Redesigning an antibody against an Actinomyces glutaredoxin domain protein

A histidine on a helix of the target sits among residues from all three heavy-chain loops of the starting antibody. Its ring can both hydrogen bond and pack against other side chains. The target is a glutaredoxin domain-containing protein from Actinomyces, and the binder is an antibody Fv. All structures here are modeled, and every effect on binding is a prediction drawn from them, not a measurement.

Target sequence: MMGTHDHRTPWLDVYTLPSCPQCEQTLHHIDHIGARHRARPLADHPDAQALAAEHHVSSAPVVVAMSPVGLVAGVWGGHRPDLIRAHLEAFSDVPSVWDETEEAAS

Starting antibody: VH: QVQLQESGPGLVAPSQSLSITCTVSGFSLTSYDVNWVRQPPGKGLEWLGMIDYGGKTYYNSALKSRLSISKDNSKSQVFLKMNSLHTDDTARYYCARSNRLVMDYWGQGTTVTVSS VL: DIVLTQSPASLSASVGETVTITCRASGNIYEMLAWYQQKQGKSPQLLVYYADRLADGVPSRFSGSGSGTQYSLKINSLQPDDFGSYYCQHSYNFPYTFGGGTKLEIK

Predicted structure:
């Protein structure tokens, strides 16, 4: 969920169906790489349904990638870790993934 | 510094249950996932399962009915239980932390022998 | 479940040689692939993640590559410390799986 004071980070809107294994995998992936996101039922969002139709998306989840300023930067369907990673990297420098300072003090 | 250490029973009889404890330090179990991996003597690595930072568990499909993973965040411990042991379950058992879906730190492993 | 097939199962090489180990996935894993090194009697250690990213402290003579279902680990200029077993592993979806391993032995 984007806060009202944080307009500088990209995020992912993930529109789901019931009983959807790819939706579960996508949300697990996004959560565990630390990406900002929102999960919403596709059925309740006609705007997402329209984007899916426009982009010829035929599988769940429908993922709408949002730029830091709230513009649509991508739309896809299914579990796509490659596209998730590419979206996030487009807005950041990516140093060593395992920063030594990430270790707790001994 | 990140450390994981497995502690297990060593020798267990067939049909009994295995319990192994992974004690971690240098990181919080509320921020990282922990995986279990085993390796039979002279053979390759086999993923057994994972408990994520939120406590959700995932299991190897073939072993799911016999496995249970749990944790105690306050004690920095992760637990593996395997029921109905066979001699084929003889292996070195590892716990490994994962961060961003990558297993970056591994314990030394503990050997479990299943023998009558 | 995704099956990872490593090739070759074993390989003999001399110090200074360049070797390539391959890992083929039974379905697209979208670069969610890691490589681990395991020396005799030791725990596995992460070398490469996300198909082509080196873990911290790993020498640059190691490199990973690939996409889709085809992945490789290349080791340039083999050193004595590089001999051991190598495993690929995917984290695309559950369950995670490992390849069968490649044993790299000194010739």
């Amino acid at each position: 969920m984007m806060g009202t004071h944080d307009h500088r980070t990209p995020w992912l809107d993930v529109y789901t169906l019931p009983s959807c294994p790819q939706c579960e995998q996508t949300l697990h992936h996004i959560d565990h790489i630390g990406a900002r996101h929102r999960a919403r039922p596709l059925a309740d969002h006609p705007d997402a349904q329209a984007l899916a139709a426009e982009h010829h998306v035929s599988s769940a989840p429908v993922v709408v990638a949002m730029s830091p300023v709230g513009l649509v930067a991508g739309v896809w369907g299914g579990h796509r870790p490659d596209l998730i990673r590419a979206h996030l990297e487009a807005f950041s420098d990516v140093p060593s993934v395992w920063d030594e300072t990430e270790e707790a003090a001994s | 510094q990140v450390q994981l250490q497995e502690s297990g029973p060593g020798l267990v009889a067939p049909s009994q249950s295995l319990s192994i404890t992974c004690t971690v330090s240098g990181f919080s179990l509320t921020s990282y996932d922990v995986n279990w991996v085993r390796q039979p003597p002279g053979k390759g690595l086999e993923w057994l399962g994972m408990i994520d930072y939120g406590g959700k568990t995932y299991y190897n499909s073939a072993l799911k009915s016999r496995l249970s993973i749990s944790k105690d965040n306050s004690k920095s411990q992760v637990f593996l239980k395997m029921n109905s042991l066979h001699t084929d379950d003889t292996a070195r058992y590892y716990c490994a932390r994962s961060n961003r879906l990558v297993m970056d730190y591994w314990g030394q492993g503990t050997t479990v022998t299943v023998s009558s | 479940d995704i099956v990872l097939t490593q090739s070759p199962a074993s390989l003999s090489a001399s110090v200074g040689e360049t070797v390539t180990i391959t890992c083929r996935a039974s379905g697209n894993i979208y670069e969610m692939l890691a490589w681990y090194q395991q020396k005799q009697g030791k725990s596995p250690q992460l070398l490469v993640y996300y198909a082509d990213r080196l873990a911290d402290g790993v020498p640059s003579r190691f490199s990973g590559s690939g996409s889709g279902t085809q992945y490789s680990l290349k080791i340039n200029s083999l050193q004595p410390d590089d001999f051991g077993s190598y495993y690929c592993q995917h984290s695309y979806n559950f369950p995670y799986t490992f390849g069968g391993g490649t044993k790299l032995e000194i010739k």

Numbering is sequential along each chain. The histidine is target H32. The heavy chain faces it and its neighbors H28 and D31, while the light chain covers target H79 to R85 and reaches Q25. Each design is built on the incumbent, the best design so far, and compared with it.

The first design is heavy R100Q + light Y30S. Heavy R100 packs against target I33, V97 and W98, and light Y30 lies along target R80, P81 and D82. Under these replacements, predicted binding is far worse, and the starting antibody stays. No reliable pose emerges. Both side chains shrink, so lost packing is plausible, but their shares cannot be separated.

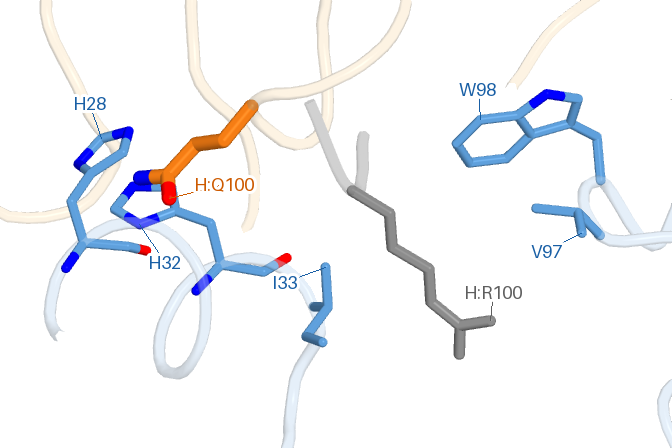
Heavy R100Q laid onto the earlier pose near target H32, I33, V97 and W98, with the old side chain gray, the new one orange and the target blue. These views use one predicted model apiece and draw its polar contacts as dashes; only those that persist from model to model count as bonds in the text.

Next comes heavy L101F + light R53K. Heavy L101 touches target H28, H29 and H32, while light R53 forms a salt bridge with target E89 but sits near the like charge of R85. In this variant, the modeled bond with the target is stronger, and it becomes the incumbent. Heavy F101 packs against target H29, H32 and I33. Light K53 makes no lasting contact, and light Y49 leaves target W98. An aromatic ring may fit better among the histidines, and relief of repulsion from R85 may also help.

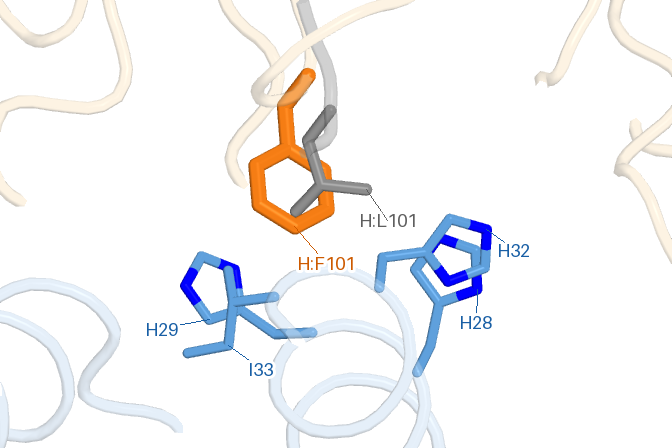
Heavy L101F with target H28, H29, H32 and I33.

Heavy D33W + light Y30F alters an aspartate that hydrogen bonds to target H32 and the tyrosine along target R80 to D82. The predicted interaction loses much strength against the incumbent, and the pair is dropped. The model cannot place the antibody with confidence. Removing a tyrosine hydroxyl is the milder change, so suspicion falls on the bulky tryptophan, though neither is tested alone.

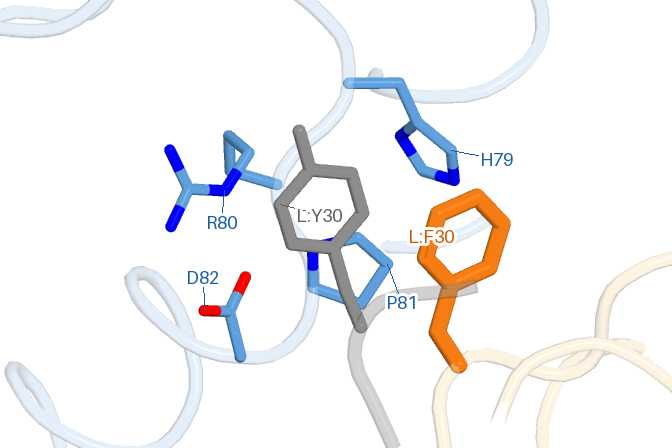
Light Y30F with target H79, R80, P81 and D82.

Heavy F101L + light Y92M restores the leucine in place of the ring against target H29, H32 and I33, and replaces a tyrosine that hydrogen bonds to target H79 and packs against H79 and P81. With these in place, the binder is predicted to underperform the incumbent badly. The pose shifts, and heavy L101 does not reach target I33. Light M92 keeps the packing and its own backbone hydrogen bond but loses the bond to the backbone of target H79, presumably for want of a hydroxyl. Salt bridges gained from heavy K56 to target E24 and light E31 to target R85 apparently cannot compensate.

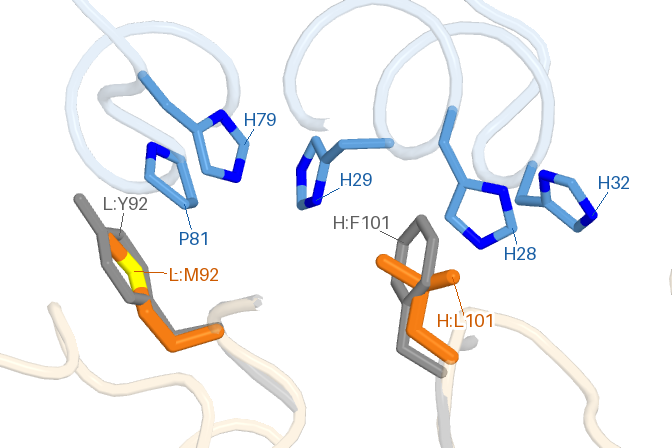
Heavy F101L + light Y92M with target H29, H32, H79 and P81, the old binder laid onto the new pose.

In light Y30R + N93F, the outgoing tyrosine covers target R80 to D82 and the asparagine touches target Q25. Against the target, the pair makes for a worse binder in the model and is set aside. Light R30 keeps the packing but brings a positive charge close to target R80. Light F93 spreads over target P21, Q22 and Q25, and light F94 gains a backbone hydrogen bond to Q25. Repulsion may outweigh the added contact.

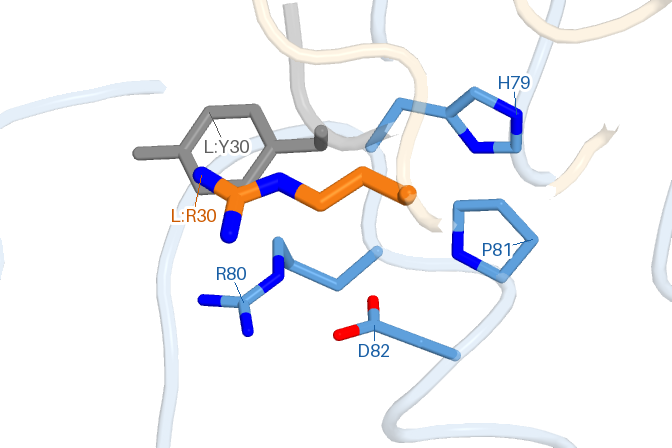
Light Y30R with target H79, R80, P81 and D82.

Heavy F101L + light M32N changes the ring against target H29, H32 and I33 and a methionine touching target H29 and P81. Predicted binding with this pair worsens sharply, and the incumbent stands. No dependable pose is found. Both residues border target H29, so shrinking one and making the other short and polar probably leaves it poorly packed.

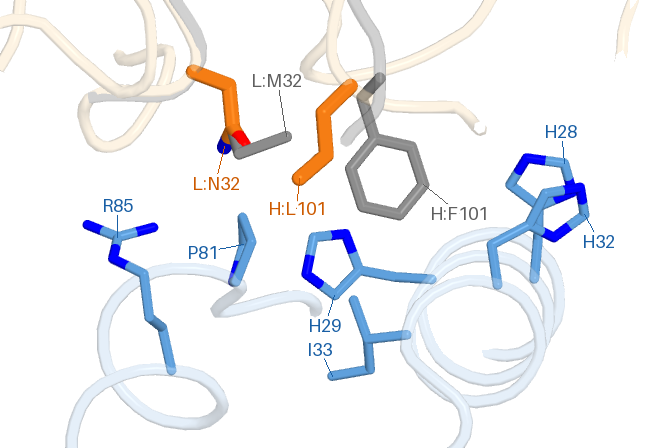
Heavy F101L + light M32N laid onto the earlier pose near target H29, H32, I33 and P81.

Heavy D33E + light Y50W enlarges the aspartate bonded to target H32 and a tyrosine resting against target R85. Under these replacements, computed binding is far worse, and neither is kept. The pose is too uncertain to read contacts from, though either larger side chain could crowd its site.

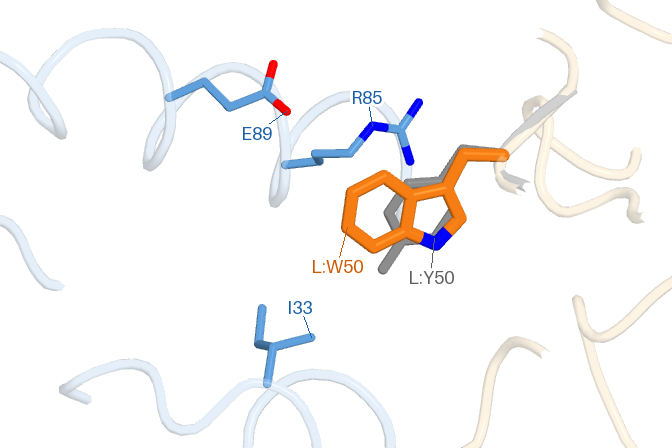
Light Y50W laid onto the earlier pose near target I33, R85 and E89.

Heavy F101N + light Y92A removes the ring against target H29, H32 and I33 and the ring against target H79 and P81. In this variant, the predicted bond is far weaker than in the incumbent, which remains. The model settles on no clear arrangement, plausibly because each chain gives up a broad packing surface.

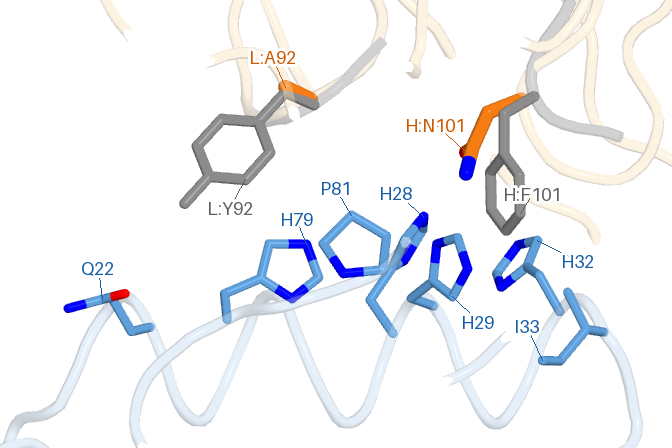
Light Y92A + heavy F101N laid onto the earlier pose near target H29, H32, H79 and P81.

Heavy R100K + light Y50Q replaces an arginine that has no stable target contact in the incumbent and the tyrosine against target R85. The modeled interaction gains strength, and this design takes over. Heavy K100 just brushes target H32, and light Q50 still packs against target R85. A flexible, polar glutamine may suit the arginine better than a ring does, but the contacts change too little to explain the gain or assign it.

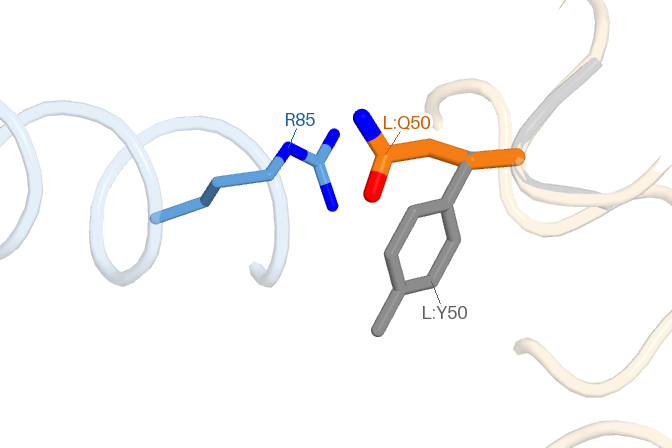
Light Y50Q with target R85, the old binder laid onto the new pose.

In heavy Y53L + light D56T, the tyrosine hydrogen bonds to target D31 and packs against H32, while the aspartate by now has no regular partner on the target. With these in place, the binder is expected to underperform the incumbent and is discarded. Heavy L53 only grazes target H32, and light T56 stays out of contact. The likely cost is the hydroxyl and ring that let heavy Y53 engage both target residues.

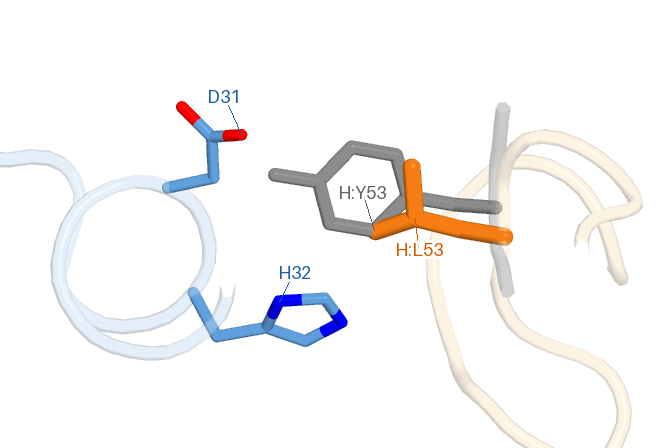
Heavy Y53L with target D31 and H32.

Light Y30P + D56K changes the tyrosine along target R80 to D82 and that same unengaged aspartate. Against the target, this makes for a much worse predicted binder, and the incumbent is unchanged. Light P30 touches target D82 and makes a backbone hydrogen bond to R85 but leaves R80 and P81. Light K56 scarcely reaches target E102. Lost coverage at light position 30 is the likelier cause, and proline may also constrain the loop.

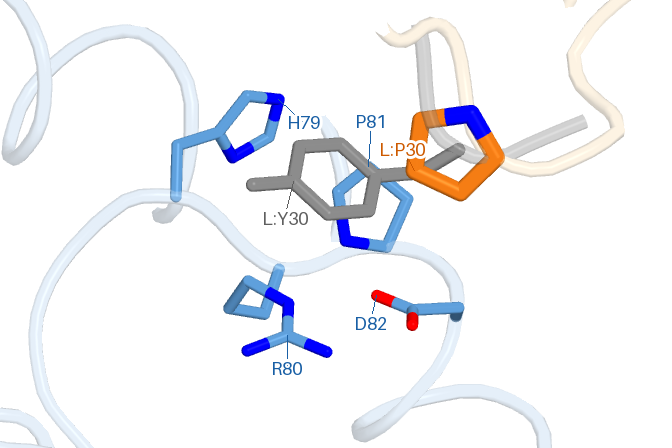
Light Y30P with target H79, R80, P81 and D82.

Heavy R97Q + light Y30S pairs a position without persistent target contact with the tyrosine over target R80 to D82. Modeled binding worsens greatly, so neither is carried forward. Heavy Q97 remains uninvolved, and light S30, like proline, touches target D82 and bonds to R85 through its backbone while leaving R80 and P81. Packing also disappears between light Q50 and target R85, light Y92 and target H79, and light N93 and target Q25. The tyrosine may help seat the whole light chain, although heavy R97 could matter indirectly.

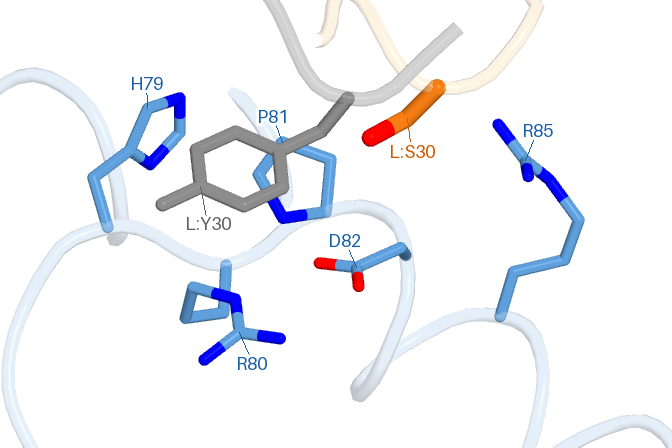
Light Y30S with target H79, R80, P81, D82 and R85.

Heavy Y32R + D33K replaces a tyrosine with no firm hold on the target and the aspartate bonded to target H32. Under this pair, predicted binding is far worse, and the incumbent stays. No trustworthy pose results. Lysine cannot accept a hydrogen bond as aspartate does, and adjacent positive charges may be unwelcome beside the histidines.

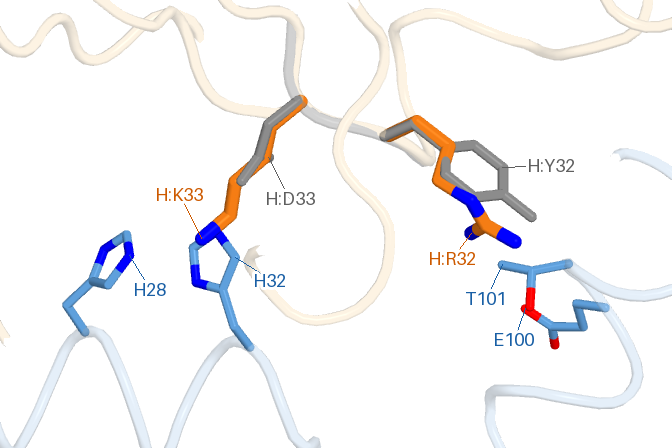
Heavy Y32R + D33K laid onto the earlier pose near target H28, H32, E100 and T101.

Heavy Y53M + F101Q changes the tyrosine on target D31 and H32 and the phenylalanine on target H29, H32 and I33. In this variant, the computed bond is much weaker than in the incumbent, and both replacements are dropped. The pose moves. Heavy M53 touches target H32 without bonding to D31, and heavy Q101 trades its packing for a hydrogen bond to target H29. That bond seems a poor substitute for the rings around H32.

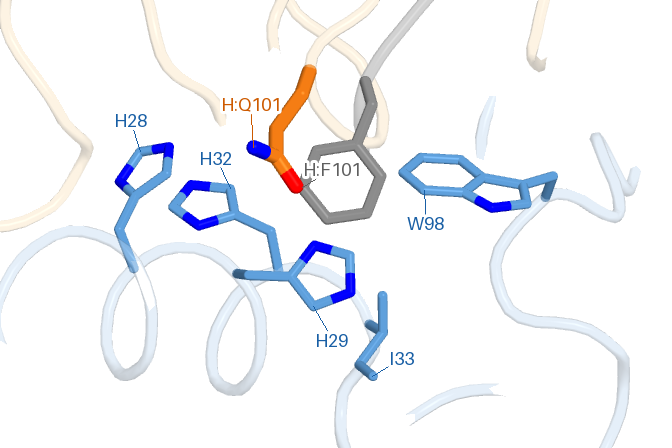
Heavy F101Q with target H28, H29, H32 and I33.

Heavy D104A alone removes a charge that has no stable target contact. The predicted interaction keeps about the strength of the incumbent, which is retained. Heavy A104 lightly touches target E100, and heavy N99 and K100 gain hydrogen bonds to that residue. Removing a negative charge may let the glutamate approach, but these contacts bring no evident benefit.

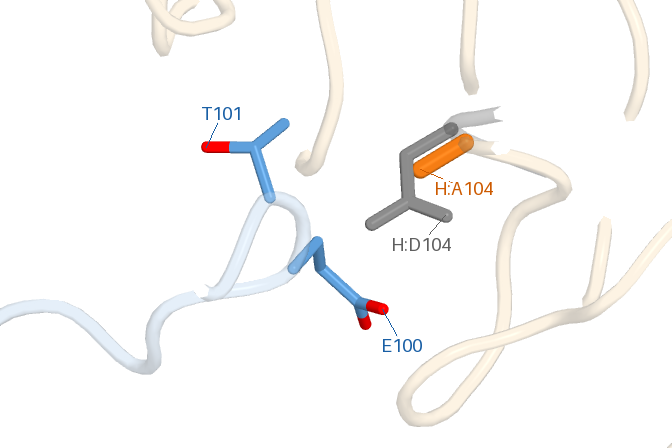
Heavy D104A with target E100 and T101.

Heavy Y105K replaces the neighboring residue, also without a lasting target contact. With it in place, the binder roughly matches the incumbent in the model and is not adopted. The lysine finds no partner either, which probably explains why so large a chemical change matters so little.

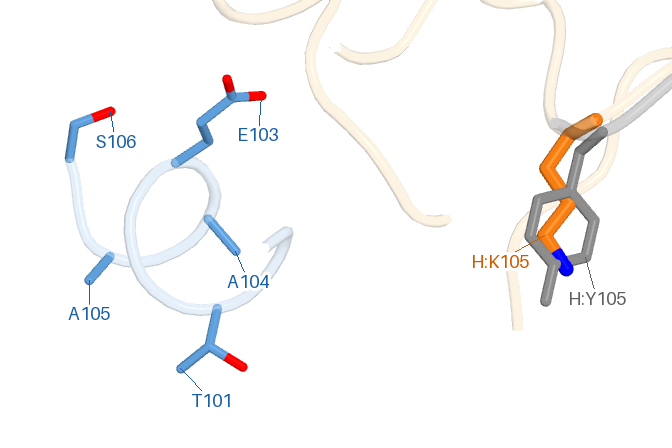
Heavy Y105K with target T101, E103, A104, A105 and S106.

Heavy D33E on its own lengthens the acid bonded to target H32 by one carbon. Against the target, it makes for a worse predicted binder, so aspartate stays. The glutamate hydrogen bonds to target H28 instead. With charge unchanged, reach appears to be what matters. The larger drop with heavy D33E + light Y50W hints that the tryptophan added harm, though that pair was built on an earlier incumbent.

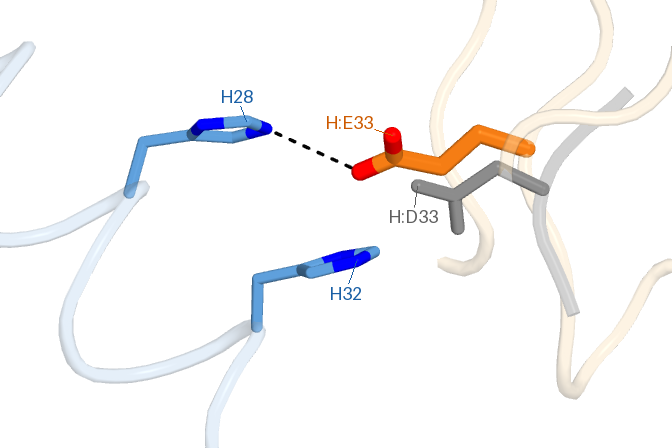
Heavy D33E with target H28 and H32.

Heavy N99H replaces an asparagine that has no consistent target contact in the incumbent. Predicted binding with it improves, and it becomes the new incumbent. The histidine has no consistent contact either, so contacts do not explain the gain. It might help shape the loop carrying heavy F101.

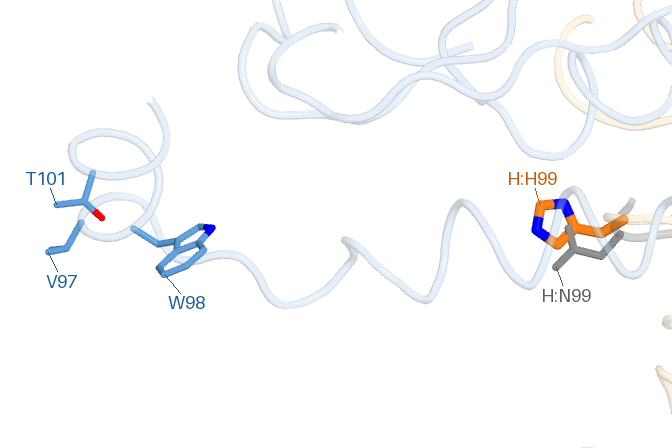
Heavy N99H with target V97, W98 and T101.

The best design overall is heavy N99H + R100K + L101F with light Y50Q + R53K. It is predicted to bind far better than the starting antibody, with a confidently modeled interface.

Final antibody: VH: QVQLQESGPGLVAPSQSLSITCTVSGFSLTSYDVNWVRQPPGKGLEWLGMIDYGGKTYYNSALKSRLSISKDNSKSQVFLKMNSLHTDDTARYYCARSHKFVMDYWGQGTTVTVSS VL: DIVLTQSPASLSASVGETVTITCRASGNIYEMLAWYQQKQGKSPQLLVYQADKLADGVPSRFSGSGSGTQYSLKINSLQPDDFGSYYCQHSYNFPYTFGGGTKLEIK

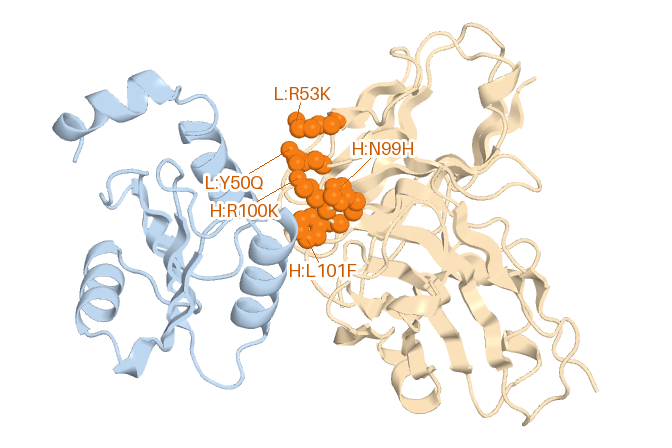
The final complex, with the target pale blue, the binder pale orange and the side chains that differ from the start as orange spheres.

The predictions favor surrounding target H32 with a short acid at heavy 33, a tyrosine at heavy 53 that also bonds to target D31, and a phenylalanine at heavy 101 that extends to target H29 and I33. Along the same helix, heavy Y58 and light F94 cover target H28, light N93 and F94 meet Q25, and heavy K56 pairs with E24.

On the light side, they favor tyrosines at 30 and 92, covering target H79 to D82, and methionine at 32, between target H29 and P81. Target R85 is met by light E31 and Q50, although E31 also lies near the like charge of target D82. Most of these preferences come from paired replacements or untouched contacts, so they are less certain than the isolated preferences for aspartate over glutamate at heavy 33 and histidine over asparagine at heavy 99.

The models argue against lengthening heavy D33, trading the contacting rings at heavy 53 and 101 or light 30 and 92 for smaller or flexible side chains, and placing positive charge beside target R80. The replacements tried at heavy 104 and 105, at the edge of the interface, are predicted to make little difference.